# A nanobody against a peptidase domain

An aromatic ring stands out at this site: a phenylalanine in a target loop, with glutamate on one side and glycine on the other. The target is a Peptidase S24/S26A/S26B/S26C domain-containing protein, possibly just one domain of it, and the binder is a 123-residue nanobody. All structures and binding effects here are computed, and none is measured.

Target sequence: MARGDRVLGWFPVRRVRVRGPSMAPTLADGDVVVVRRSRMPAAGDVVLVRWTSRPGQLSVKRAVRPVDGGWFVLGDNEFGSTDSRELGPAEVLGVVPWRLWPRPRRLPARTPR

Starting nanobody: QVQLVESGGGLVQAGGSLRLSCAASGFTISGSRGGWYRQAPGKEREFVAAIGPSGSYTYYADSVKGRFTISRDNAKNTVYLQMNSLKPEDTAVYYCAVRQSLSDDPDNVEIYWGQGTQVTVSS

Predicted complex (target, then binder):
Amino acid sequence: MARGDRVLGWFPVRRVRVRGPSMAPTLADGDVVVVRRSRMPAAGDVVLVRWTSRPGQLSVKRAVRPVDGGWFVLGDNEFGSTDSRELGPAEVLGVVPWRLWPRPRRLPARTPR
Amino acid sequence: QVQLVESGGGLVQAGGSLRLSCAASGFTISGSRGGWYRQAPGKEREFVAAIGPSGSYTYYADSVKGRFTISRDNAKNTVYLQMNSLKPEDTAVYYCAVRQSLSDDPDNVEIYWGQGTQVTVSS
């Protein structure tokens, strides 16, 4: 029996500050985003992840494809991003549908690499 | 003072080859990602190629795959771009970039840029 009645319409929503240049031009250092808790992103979503290889480290990246141990993720700034090319799989903690600050903007899914 | 100096640009006929060099001074690039961008007149700067700190990882824009090869010589503190089968569409100012990690936080990085070198491909 599904226990989901109390939680189906509710996901934790958190504000997260972006650090570094990895998501430029989509997101800049210091941007504040909204994270909706989810373990099941779609390819192309902007996501908050935890690195399996560095479990104390969180990052905002773009989901590319599922892999053993999580997701392969890339930053939109191909040169400026440290991502799955170097760190391997990442655990998705949530989807990032909006930037809130400095100016609100939707963050649509984009075709992944 | 951190400085990146590109060299090797010039005028070349379509189908020809050039090799760009990017010499770094003021820091050691062996722990840093190297890369190349280019900017054609009236266009935004675009990614061309990147190479990981040890040289074991390379990545290319689709428009240059199979024609361009990025490489590095950490002992000479230098990144290279070998450009073969050049086309007029490759005409641009080519910029070297180096991404330096500043801490164990993977997002805590700084990007240094060169001044650029002109590549012109005539038909």

Numbering is sequential along each chain, with no antibody scheme. The phenylalanine is target F79, initially surrounded by binder R33, Y37, A97, R99 and I111. Each step makes one mutation in the parent sequence, the best design so far.

## CDR3 along the target's strands and loops

Step 1 mutates P to L at position 106 and is predicted to be strongly deleterious. The CDR3 proline rests against target W51, Q57, T82 and L87, and its backbone hydrogen-bonds to T82. With leucine, no reliable binding mode emerges. Both residues are nonpolar, so the proline's compact shape or its restraint on the backbone probably matters.

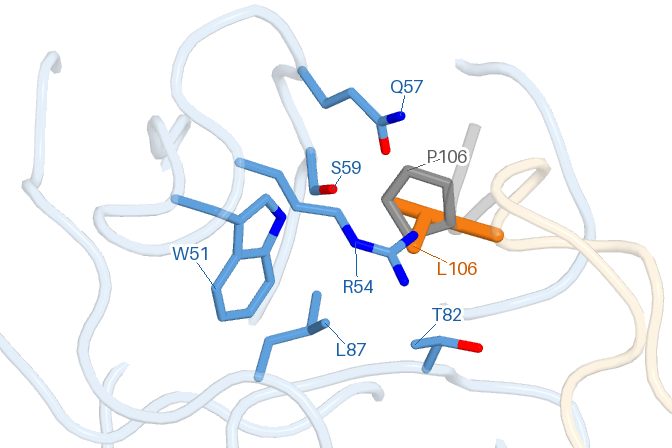
P to L at position 106 near target W51, Q57, T82 and L87, with the old side chain gray, the new one orange and target residues blue. Throughout, dashed lines are the polar contacts of just the one model drawn; the text follows the consensus of the predictions, so the two can differ.

Step 2, D to S at position 107, is also predicted to be highly deleterious. The aspartate hydrogen-bonds to target S59 and forms a salt bridge with K61, both on strands. Serine is shorter and uncharged, which may explain why the nanobody's placement becomes uncertain.

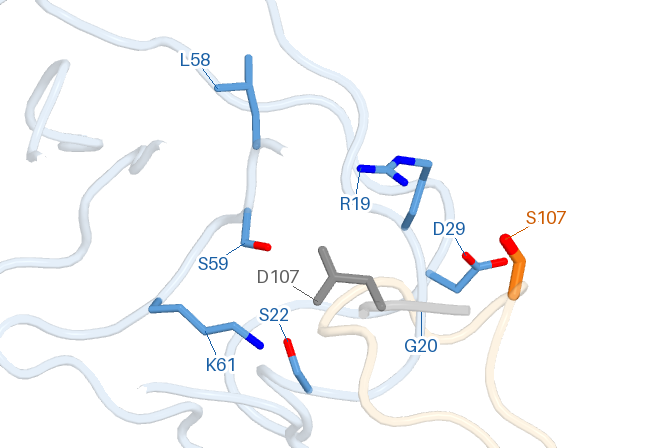
D to S at position 107, overlaid on the parent's pose near target S59 and K61.

For step 3, R to H at position 99, the prediction is severely deleterious. The arginine lies along target F79, G80 and T82, hydrogen-bonds to T82 and the S81 backbone, and pairs with E86. Histidine yields no dependable complex, plausibly because it lacks arginine's reach and array of hydrogen-bond donors.

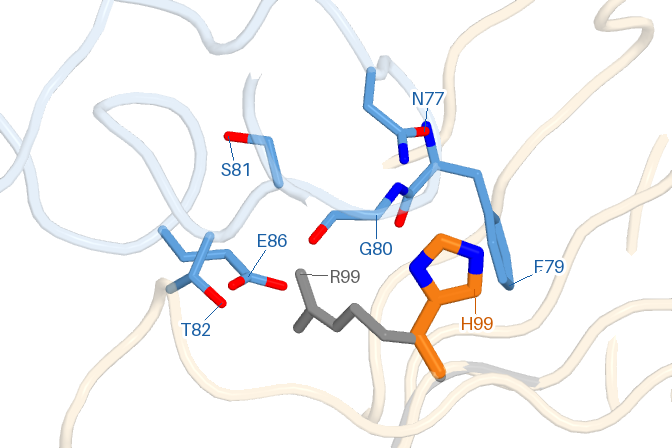
R to H at position 99, overlaid on the parent's pose near target F79, T82 and E86.

Step 4 changes D to N at position 105, with a neutral predicted effect, and is not carried forward. The salt bridge to target R19 disappears, and asparagine only grazes R54 and Q57. The charge seems dispensable when shape and polarity are preserved.

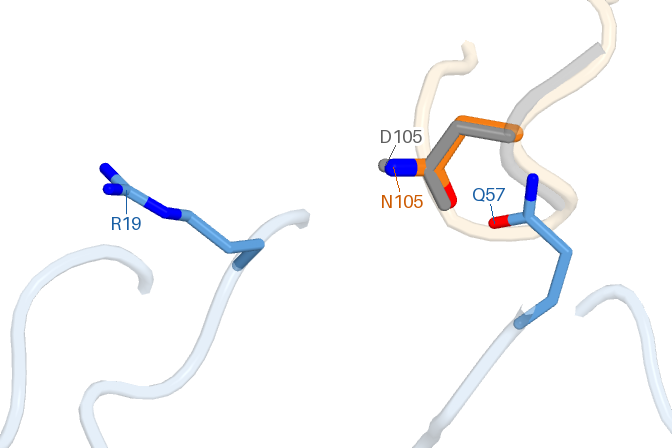
D to N at position 105, with target R19 and Q57.

Step 5, D to I at position 105, is predicted to be deleterious. The aspartate that paired with target R19 gives way to a branched hydrocarbon, and the pose is poorly defined. Since asparagine also gives up that salt bridge, shape or polarity is the likelier cause.

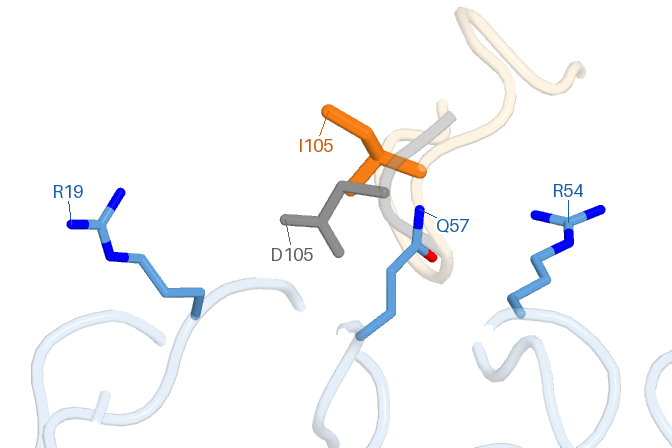
D to I at position 105, with target R19, R54 and Q57.

## CDR2 beside the target helix

Step 6 mutates Y to R at position 57 and is predicted to be beneficial, so this variant becomes the parent sequence. The tyrosine packed against target R85, whereas the arginine holds no consistent contact. Binder R99 also loses its salt bridge to target E86. These changes do not explain the gain.

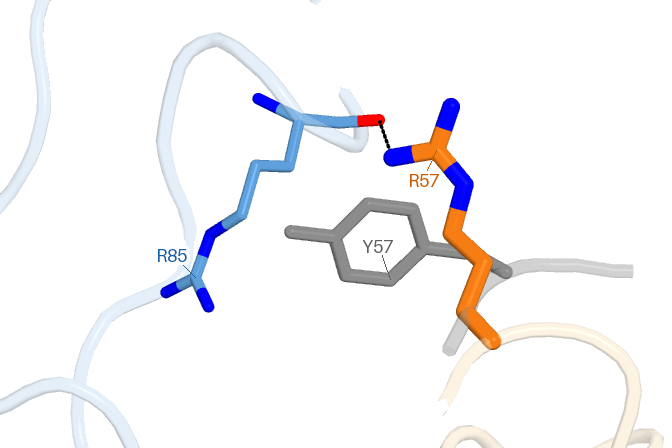
Y to R at position 57, with target R85.

## Around target F79 and P21

In step 7, N to D at position 108 is predicted to be neutral, and the parent sequence stays. Neither side chain at this CDR3 position keeps in touch with the target, so the added charge presumably has little to act on.

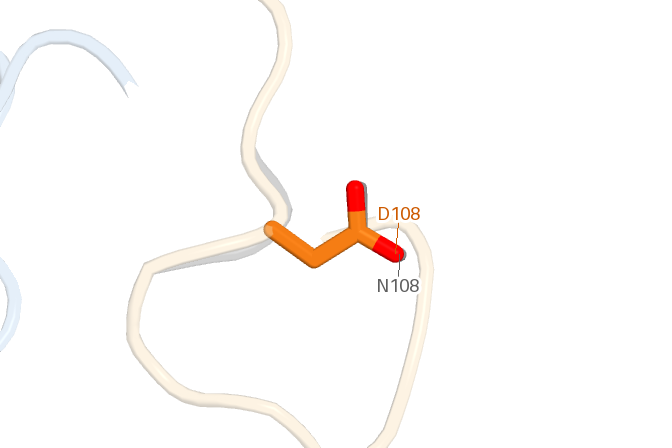
N to D at position 108, with no target residue close enough to show.

Step 8, G to Y at position 35, has a strongly deleterious predicted effect. This CDR1 glycine just brushes target F79, and with tyrosine the complex cannot be placed reliably. The added ring may occupy space that F79 needs.

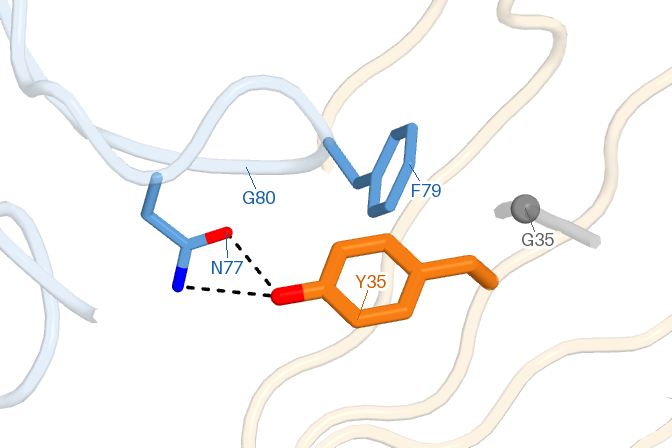
G to Y at position 35, with target N77, F79 and G80.

Step 9 changes V to Y at position 109 and is predicted to be very deleterious. The CDR3 valine makes a nonpolar contact with target P21, while tyrosine leaves the binding mode unresolved. A small hydrophobic side chain apparently fits against this loop better than a large ring.

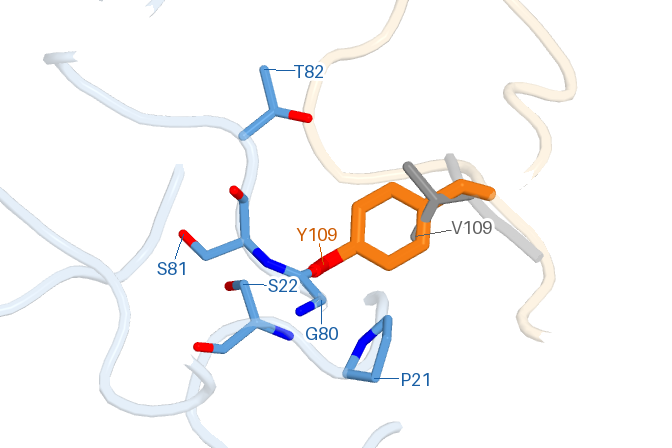
V to Y at position 109, with target P21, S22 and T82.

Step 10, R to S at position 99, is likewise predicted to be strongly deleterious. In the current parent, the arginine packs against target F79 and G80 and hydrogen-bonds to T82 and the S81 backbone. Serine is probably too short to span these partners, and no convincing pose remains.

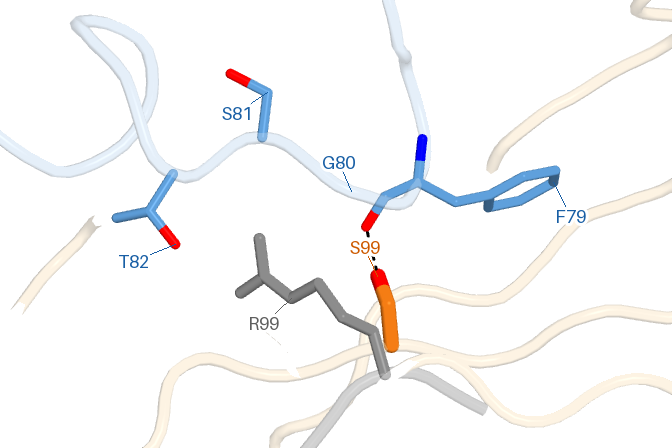
R to S at position 99, with target F79, G80, S81 and T82.

Step 11 mutates G to M at position 34; the prediction is beneficial, and methionine joins the parent sequence. Both residues only skim target F79, so the contacts offer no explanation. Replacing a flexible glycine might steady CDR1.

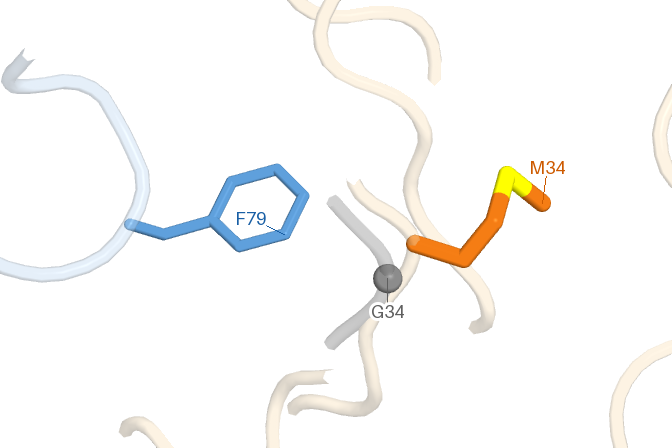
G to M at position 34, with target F79.

## CDR3 near target R54

Step 12, D to H at position 104, is predicted to be deleterious. The backbone hydrogen bond to target R54 survives, leaving no contact change to account for the result. Aspartate's negative charge may simply suit the nearby arginine better.

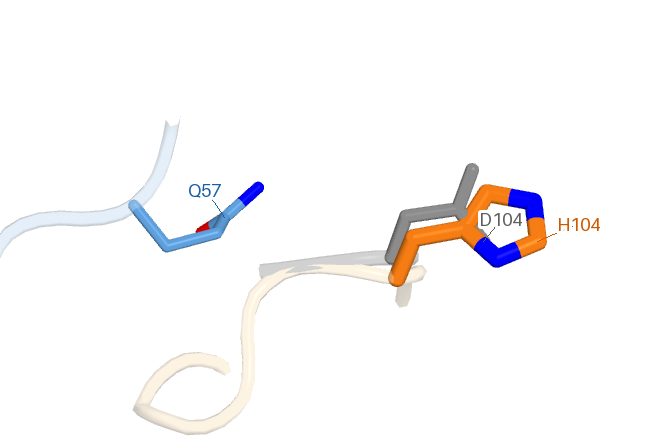
D to H at position 104, with target Q57.

## CDR2 facing the target's glutamates

For step 13, A to R at position 50, the predicted effect is beneficial, and the mutation enters the parent sequence. Alanine only packed against target F79. Arginine keeps that contact, forms salt bridges with E78 and E86, and hydrogen-bonds to the E78 backbone.

Its neighbors adjust: binder R33 loses its own bond to the target E78 backbone and its proximity to R85, while binder R99 gains a hydrogen bond to the target G80 backbone. The new arginine is itself near target R85, but pairing with the glutamates appears to outweigh that repulsion.

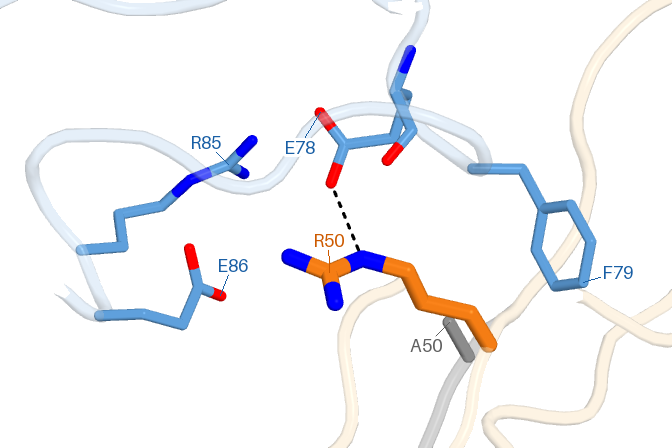
A to R at position 50, with target E78, F79, R85 and E86.

## CDR3's polar contacts

Step 14 changes D to F at position 107 and is predicted to be severely deleterious. Phenylalanine can neither hydrogen-bond to target S59 nor pair with K61 as aspartate does, and the pose becomes unreliable. Together with the serine result, this suggests a need for the carboxylate.

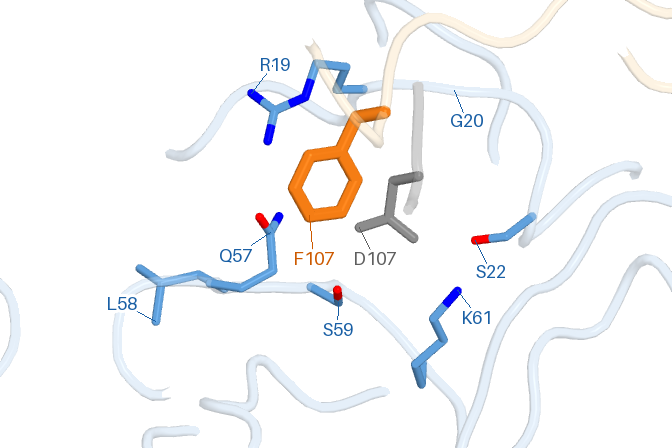
D to F at position 107, overlaid on the parent's pose near target S59 and K61.

Step 15, D to E at position 105, has a strongly deleterious predicted effect. The parent's aspartate pairs with target R19 and now also hydrogen-bonds to Q57, but glutamate only grazes Q57. The pose shifts: binder R50 loses its salt bridge to target E86, and binder R57 loses a hydrogen bond it has acquired to the target R85 backbone. Alongside asparagine and isoleucine, this points to a short polar side chain mattering more than charge.

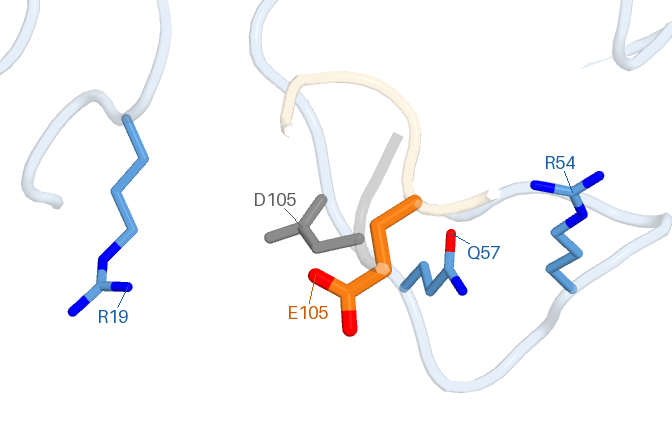
D to E at position 105, with target R19, R54 and Q57.

In step 16, R to T at position 99 is predicted to be highly deleterious. Threonine still packs against target F79, but loses the G80 contact and the hydrogen bonds to T82 and the G80 backbone. Binder R50 also loses its salt bridge to target E78. As with histidine and serine, a shorter side chain seems unable to cover this loop.

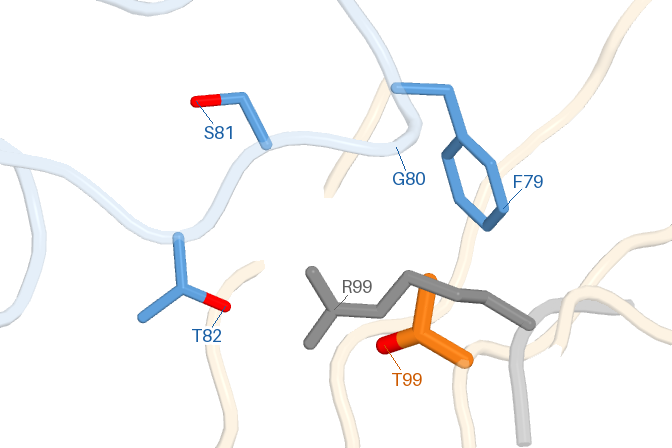
R to T at position 99, with target F79, G80, S81 and T82.

## What the target favors

The best design carries Y to R at position 57, G to M at position 34 and A to R at position 50. It is predicted to bind far better than the starting nanobody, with a confidently modelled interface.

Final sequence: QVQLVESGGGLVQAGGSLRLSCAASGFTISGSRMGWYRQAPGKEREFVARIGPSGSRTYYADSVKGRFTISRDNAKNTVYLQMNSLKPEDTAVYYCAVRQSLSDDPDNVEIYWGQGTQVTVSS

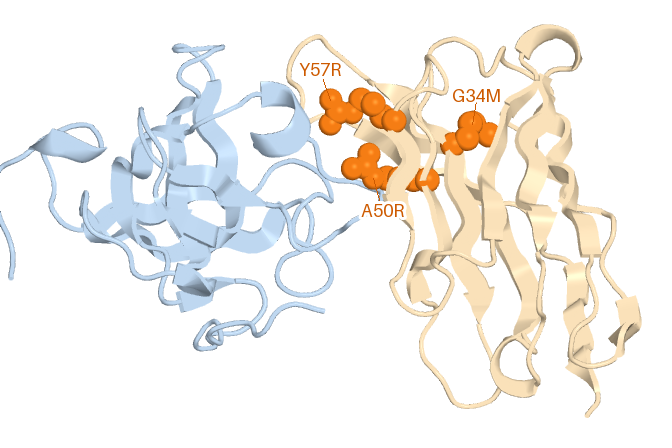
The final complex, with the target pale blue, the binder pale orange and side chains that differ from the start as orange spheres.

The predictions favor enclosing target F79 with binder R33, Y37, R50, A97, R99 and I111. Arginine suits positions 50 and 99, where a long side chain can pack against the ring and also reach polar partners: target E78 and E86 from position 50, and G80 and T82 from position 99. Binder M34 and R57 are favored too, for less clear reasons.

Along CDR3, the predictions favor proline at 106, aspartate at 107 facing target S59 and K61, and compact valine at 109 against target P21. Position 105 prefers a short polar side chain, aspartate or asparagine, and 104 prefers aspartate to histidine. The changes they disfavor include shortening binder R99, removing the carboxylate at 107, lengthening the acid at 105, and placing bulky rings at 35 or 109.